The target was a carrier domain-containing protein from Acidobacteriaceae, possibly a single domain of it. Its binding site was a largely acidic surface of helices and loops, interspersed with hydrophobic side chains.

Target sequence: MQIAINSTADIEALLIKLIKEGNPETPAEVVESKTVPFKDIKGFDSLSALEILTELEEETGIHVEDDIFYVDVKPKKFRSIQETASAIWATLQKGGKQHA

Starting nanobody (VHH) sequence: QVQLVESGGGLVQAGGSLRLSCAASGFTSPRYYLAWYRQAPGKEREWVAAIISSGGSERYADSVKGRFTISRDNAKNTVYLQMNSLKPEDTAVYYCNVVIVAEDPGFDSYWGQGTQVTVSA

Predicted structure:
């Protein structure tokens, strides 16, 4: 059964959980709302991001592209977990989909 | 040159089974992401299953859980999708997807040509 998402906070909590599970060598206290995964988590790369989003899709049915973890400006601005959750929520409000 | 060759599609009656294969070659990265997607006529391409390294190994879309199994044979550089209890709704072209890390925050994504799966009532 898929997890229902009703707020940005739900997405944030799930991202923290998934990122902790996917990065077991990172101390748990490092993974929190203000953490910027691409900058603050050693070894976190685009494949890590894709894997987290794949797990998110399995748990919730939400599909987003991996560029959700950054703002595509020059130079690229990487998002915190909280900012990423907000961006995902915004995508859902504009016609994104959560599968039944 | 990255090359992906899907095979194993065909026509099958509802309730039947098929096994798809995706033979991958032409890359040297020790880390890569493997997935299956599908696209039915008039619909957007949708994710079906993936093999990931973090937090577990296999992930599935809700619509195929319990019926499909993704696996890989590292010696043959081949990924499989075992599809059981097939339904007419599973009719689609199935695509293999390989993703390799790029040096920027991005990745190189490669797709096969697709293999048709048709499930008759």
């Amino acid at each position: 059964m898929q997890i229902a998402i009703n707020s940005t906070a739900d997405i944030e909590a799930l991202l923290i959980k998934l990122i902790k599970e996917g990065n077991p060598e990172t101390p748990a206290e490092v993974v929190e709302s203000k953490t910027v995964p691409f900058k603050d988590i050693k070894g976190f790369d685009s494949l890590s991001a894709l894997e987290i989003l794949t797990e998110l899709e399995e748990e919730t049915g939400i599909h987003v592209e991996d560029d959700i973890f950054y703002v595509d400006v020059k130079p690229k601005k990487f998002r915190s977990i909280q900012e990423t959750a907000s961006a995902i929520w915004a995508t859902l409000q504009k016609g994104g989909k959560q599968h039944a | 040159q990255v090359q992906l060759v899907e095979s194993g599609g065909g026509l099958v009656q509802a309730g039947g089974s098929l096994r798809l294969s995706c033979a991958a070659s032409g890359f040297t990265s020790p880390r890569y992401y493997l997935a299956w997607y599908r696209q039915a006529p008039g619909k957007e391409r949708e994710w079906v299953a993936a093999i990931i390294s973090s937090g577990g190994s296999e992930r599935y879309a809700d619509s195929v859980k319990g019926r499909f199994t993704i696996s890989r044979d590292n010696a043959k550089n081949t990924v499989y999708l075992q599809m059981n209890s097939l339904k007419p709704e599973d009719t689609a072209v199935y695509y293999c997807n390989v993703v390799i890390v790029a040096e920027d925050p991005g990745f190189d994504s490669y797709w096969g040509q697709g293999t048709q799966v048709t499930v008759s009532a």

Residues are numbered sequentially along each chain, not by an antibody scheme. All structures and effects on binding were computed, not measured. Each mutant was made from, and compared with, the best design so far, called the reference.

Initially, the binder's CDR2 and nearby framework faced target E51, T54, E55 and E58. CDR1 reached target D45, L47, L50 and T54, while CDR3 extended toward target S46, D66 and Y70.

## Mutant 1: R59F

Variant R59F was predicted to be a severely compromised binder. In CDR2, R59 had formed salt bridges with target E55 and E58 and rested against T54. Phenylalanine cannot pair with these acids, a possible cause, but the mutant could not be reliably placed on the target.

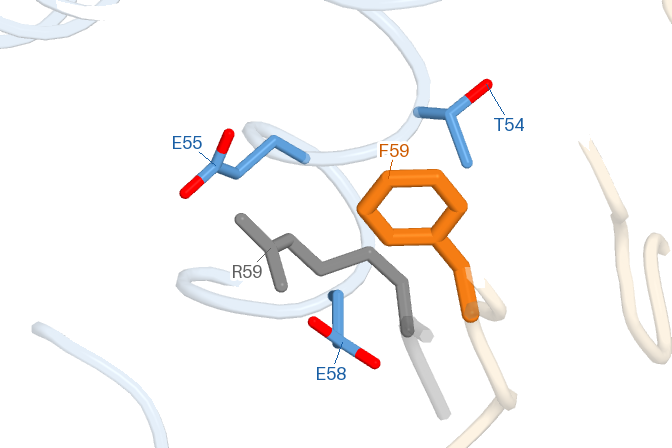
R59F beside target T54, E55 and E58, with the old side chain gray, the new one orange and target residues blue. Throughout, dashed lines are the polar contacts of just the one model drawn; the text follows the consensus of the predictions, so the two can differ.

## Mutant 2: R59H

With R59H present, the binder's modelled hold loosened greatly. Its placement was again uncertain. Histidine is mostly neutral, so the starting design may have depended on arginine's charge or reach.

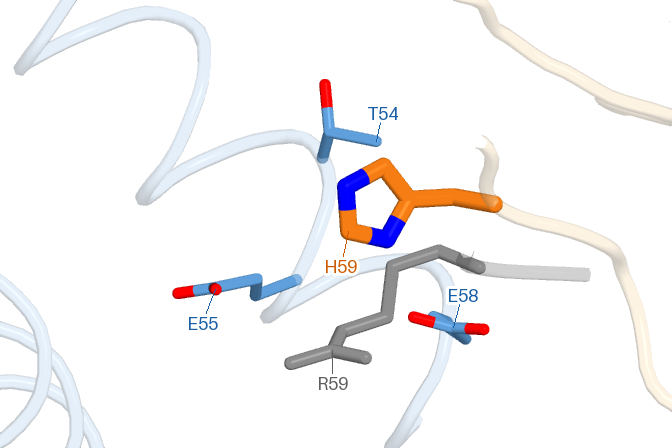
R59H beside target T54, E55 and E58.

## Mutant 3: Y33K

The Y33K change in CDR1 boosted predicted affinity, and this mutant became the reference. Lysine kept the hydrogen bond to target T54 but gave up tyrosine's packing against L50 and T54. The binder shifted, and its new contacts included a hydrogen bond from Y37 to target H63 and a salt bridge from R59 to target E51. Either the repositioning or the added positive charge near an acidic surface may have helped.

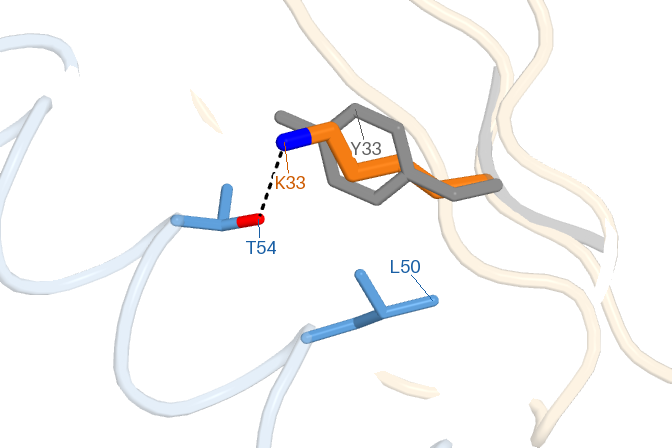
Y33K beside target L50 and T54, with the old binder laid onto the new pose.

## Mutant 4: V101T

Predicted binding after V101T remained comparable, and the change was not kept. This CDR3 position still lay against target S46, and threonine's hydroxyl added a hydrogen bond to it. Losses elsewhere, including the salt bridge from binder R59 to target E51, may have offset the gains.

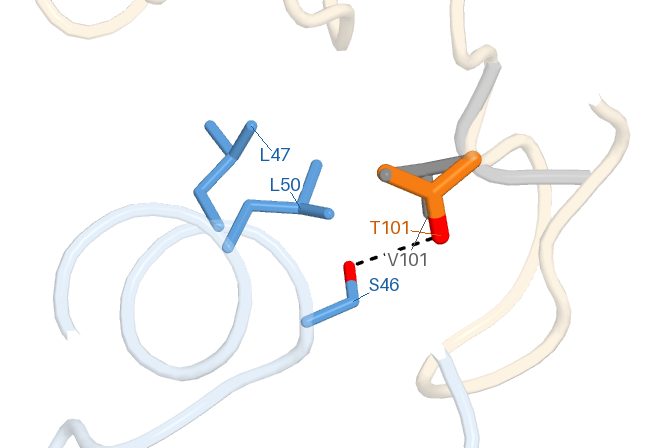
V101T beside target S46, L47 and L50.

## Mutant 5: S109R

Variant S109R behaved as the reference's equal in the predictions and was set aside. Serine in CDR3 had only grazed target D66, whereas arginine formed salt bridges with D66 and D67. Binder R59 meanwhile lost its bridge to target E51. Exposed ion pairs often gain little over their interactions with water, which may also have limited the benefit.

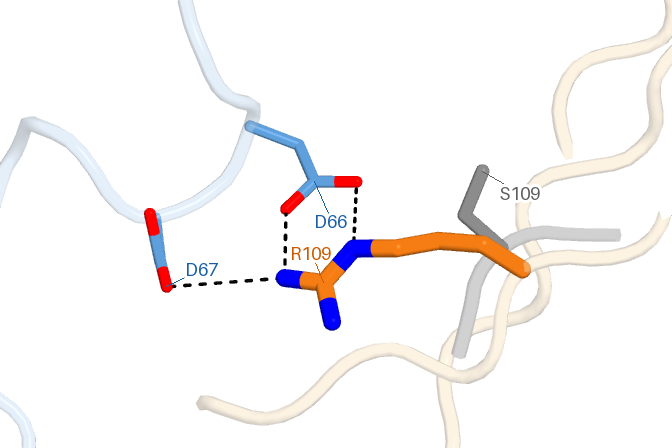
S109R beside target D66 and D67.

## Mutant 6: R59H

With R59H now made alongside K33, the binder's predicted hold tightened, giving a new reference. Arginine's salt bridges with target E51, E55 and E58 gave way to hydrogen bonds with E51 and E58, while packing against T54, E55 and E58 persisted. The same change had been very damaging in the starting design, so the shift accompanying Y33K probably placed this position where histidine could fit.

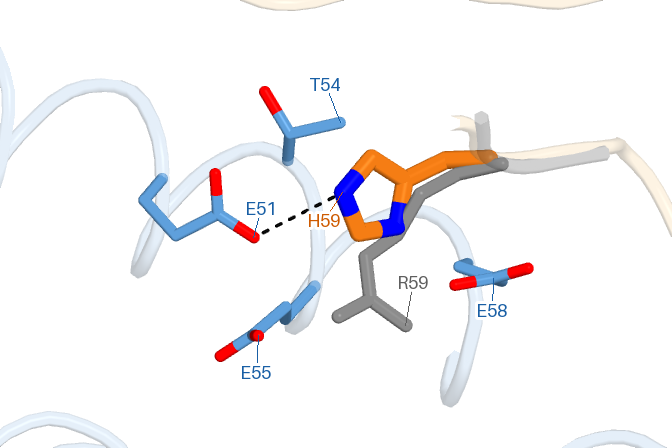
R59H beside target E51, T54, E55 and E58.

## Mutant 7: F107H

The F107H change in CDR3 sharply compromised predicted affinity. Phenylalanine had nestled against target S46, L50, D66, D67 and Y70. Histidine retained only the D66 packing and added a hydrogen bond to Y70, apparently a poor exchange for the broad contact of a nonpolar ring.

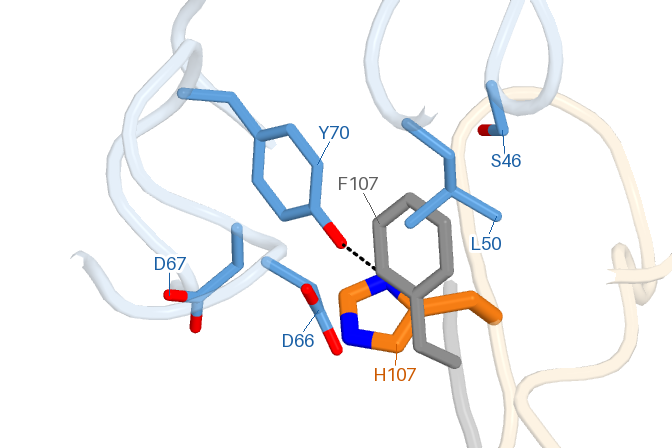
F107H beside target S46, L50, D66, D67 and Y70.

## Mutant 8: H59N

Modelled binding deteriorated after H59N. Asparagine still touched target T54 and hydrogen-bonded to E58, but lost the bond to E51 and the packing against E55. Hydrogen bonds from binder K33 to target T54 and binder S57 to target E51 also disappeared. The smaller amide seemed unable to span the glutamates as histidine had.

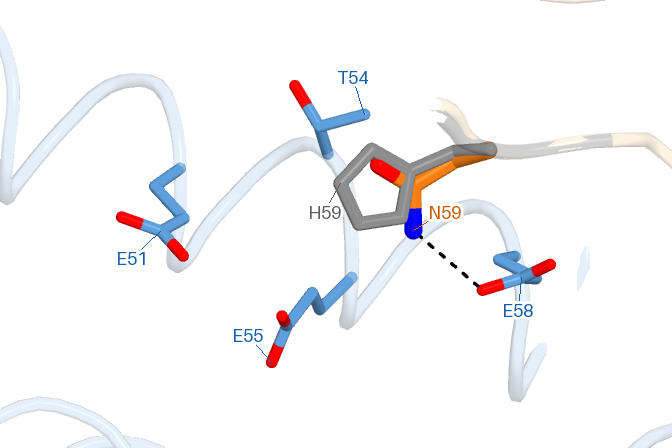
H59N beside target E51, T54, E55 and E58.

## Mutant 9: R31K

Variant R31K was computed to bind about as well as the reference, which retained arginine. Lysine preserved this CDR1 position's salt bridge with target D45 and added contact with L47, suggesting that either long, positive side chain could serve.

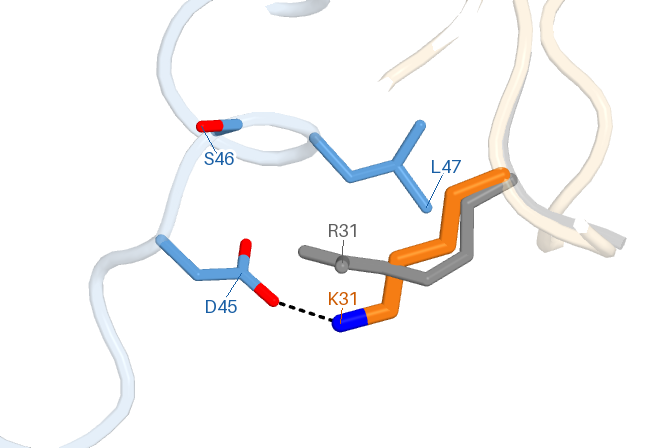
R31K beside target D45, S46 and L47.

## Mutant 10: G106V

With G106V in CDR3, the binder's hold was predicted to loosen. Glycine had lightly brushed target S46 and Y70, and valine made similarly faint contact with Y70 and K76. The backbone of binder P105 even gained a hydrogen bond to target Y70, so the contacts did not explain the decline. The loop may have needed glycine's conformational freedom.

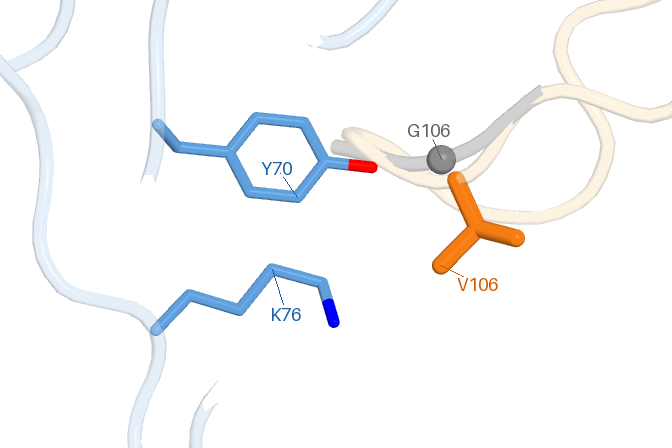
G106V beside target Y70 and K76.

## Mutant 11: D104E

The D104E change in CDR3 raised predicted affinity and was carried forward. Aspartate had scarcely reached target S46. Glutamate, one methylene longer, lay against D45 and S46 and hydrogen-bonded to both the side chain and backbone of S46. Binder G106 also regained a backbone hydrogen bond to target S46. These bonds apparently outweighed the cost of approaching the like charge of target D45.

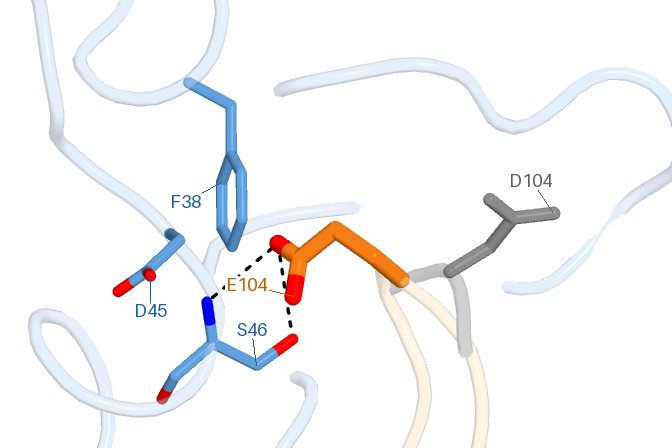
D104E beside target F38, D45 and S46.

## Mutant 12: E104L

Predicted binding deteriorated steeply after E104L. Leucine lost glutamate's contacts with target D45 and S46 and merely skimmed K76. Binder G106 lost its bond to target S46, and binder F107 its packing against target Y70, suggesting that the carboxylate had helped seat the surrounding loop.

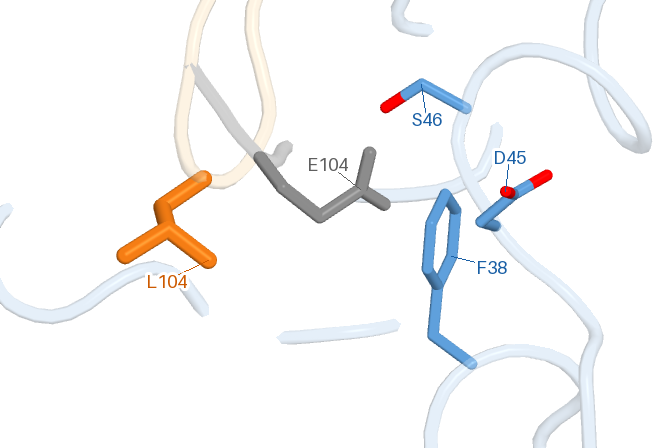
E104L beside target F38, D45 and S46.

## Mutant 13: S53G

Variant S53G was modelled as a binder equivalent to the reference and was not adopted. At this CDR2 position, both serine and glycine made only marginal contact with target L47, so the hydroxyl appeared dispensable in this pose.

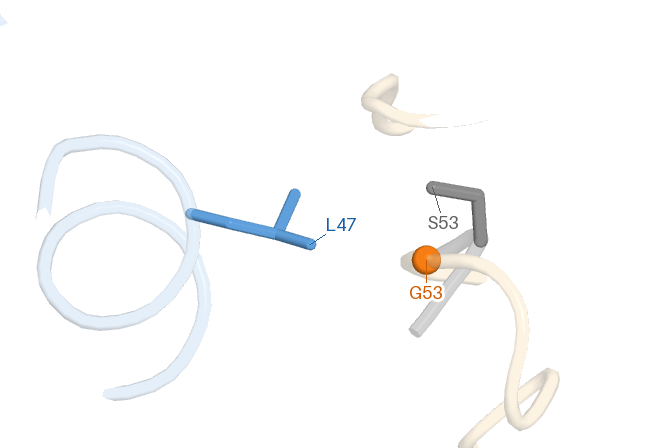
S53G beside target L47.

## Mutant 14: F107R

Once F107R was present, the computed hold on the target loosened greatly. Arginine formed salt bridges with target E65 and D66 but abandoned the ring's contacts with S46, L50, D67 and Y70. Binder V99 also lost its packing against target D66. As with histidine, new polar interactions seemed unable to replace phenylalanine's fit.

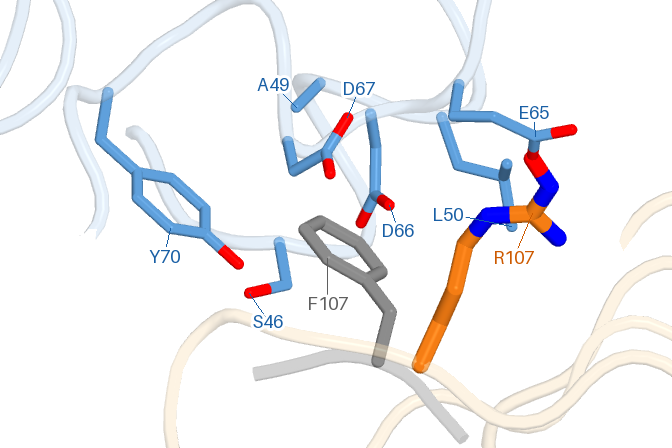
F107R beside target S46, L50, E65, D66, D67 and Y70.

## Mutant 15: R31M

The R31M change severely reduced predicted affinity. Arginine had paired with target D45 and leaned on L47, whereas methionine made no lasting target contact. Binder H59 also lost its hydrogen bond to target E51. A long side chain without the charge appeared insufficient.

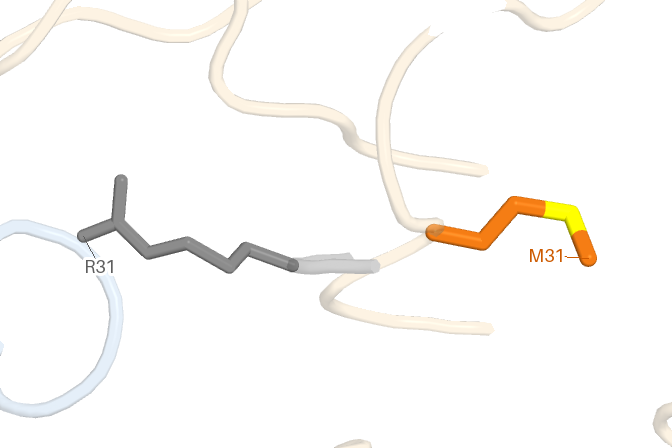
R31M with the old binder laid onto the new pose and no target residue close enough to be drawn.

## Mutant 16: R31V

Computed binding deteriorated sharply after R31V. Valine likewise lost touch with target D45 and L47. As in the methionine mutant, binder Y32 settled against target L47 and L50, and binder K33 against L50, without making up the loss. Given the earlier tolerance of lysine, positive charge was probably what position 31 required.

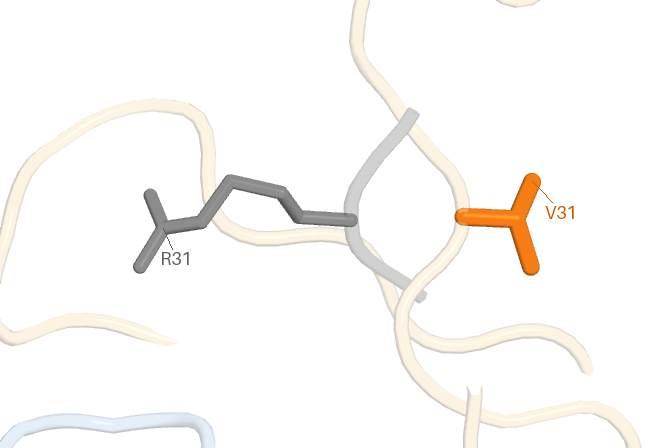
R31V with the old binder laid onto the new pose and no target residue near enough to show.

## Mutant 17: Y32L

Variant Y32L was predicted to match the reference, and tyrosine was retained. Both side chains at this CDR1 position only grazed target L47, consistent with a peripheral role.

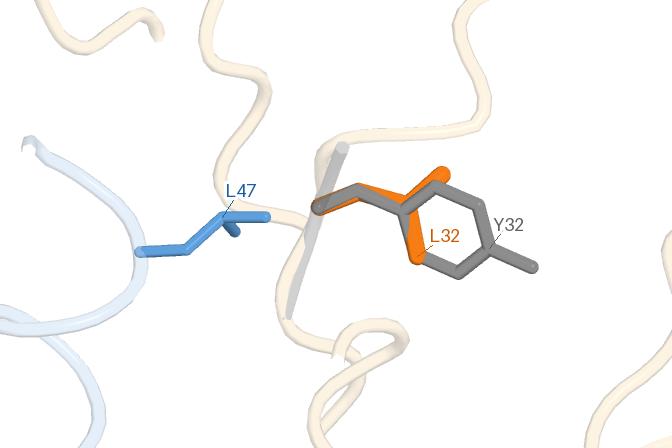
Y32L beside target L47.

## Mutant 18: E104I

With E104I in place, the binder's expected hold weakened greatly. Isoleucine hardly reached target S46, and the hydrogen bonds to it from binder positions 104 and 106 were lost. The parallel with leucine pointed to a need for a hydrogen-bonding side chain.

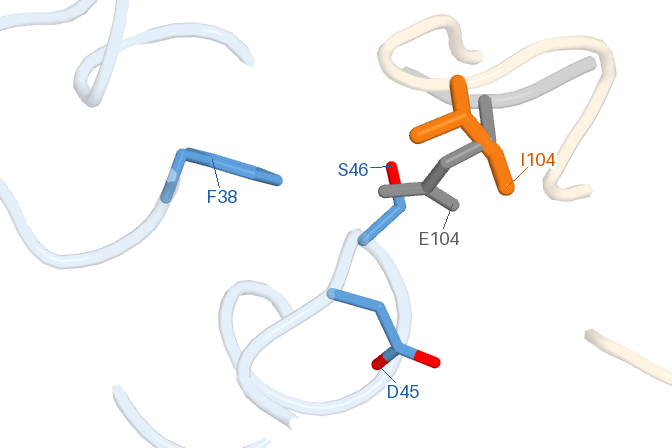
E104I beside target F38, D45 and S46.

## Mutant 19: P105G

The P105G change in CDR3 compromised predicted affinity. Proline had fitted against target F38, Y70, K76 and F78, while glycine kept only slight contact with Y70 and K76. Binder E104 also lost its contact with target D45 and its bond to the S46 backbone. Proline probably supplied both a nonpolar surface and rigidity that positioned its neighbor.

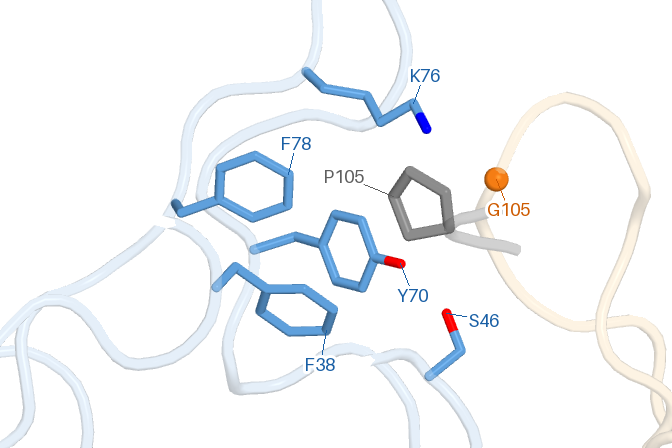
P105G beside target F38, S46, Y70, K76 and F78.

## Final design

The best design carried Y33K, R59H and D104E. It was predicted to bind far better than the starting nanobody, with a confidently modelled interface.

Final sequence: QVQLVESGGGLVQAGGSLRLSCAASGFTSPRYKLAWYRQAPGKEREWVAAIISSGGSEHYADSVKGRFTISRDNAKNTVYLQMNSLKPEDTAVYYCNVVIVAEEPGFDSYWGQGTQVTVSA

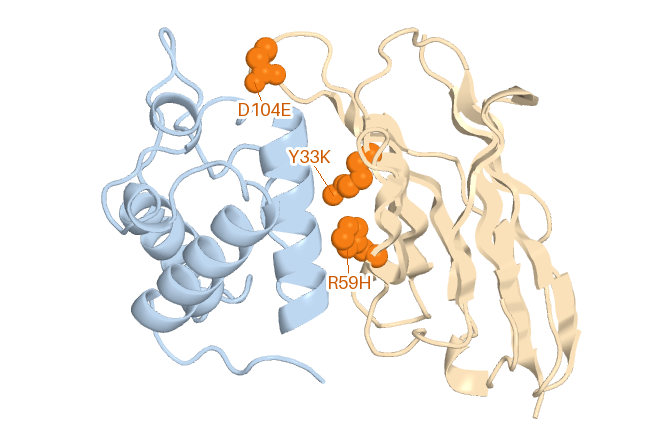
The final complex, with the target pale blue, the binder pale orange and the side chains changed by Y33K, R59H and D104E as orange spheres.

In CDR1, the predictions favored arginine or lysine at 31, facing target D45, and lysine over tyrosine at 33, beside target T54. In CDR2, they favored histidine at 59, linking target E51 and E58, but only with K33 present. With Y33, arginine was much preferred. In CDR3, they favored glutamate at 104 to reach target S46, proline at 105 against target F38, Y70 and F78, glycine at 106, and phenylalanine at 107 across target S46, L50, D66, D67 and Y70. The changes tried at binder positions 32, 53, 101 and 109 made little difference.

The predictions argued against uncharged hydrophobic residues at binder positions 31 and 104, histidine or arginine at 107, glycine at 105 and valine at 106. Phenylalanine and asparagine at 59 also fared poorly where tried. Although the target was acidic, extra salt bridges did not reliably improve predicted binding, and the favored interface combined well-placed charge with hydrogen bonds and nonpolar packing.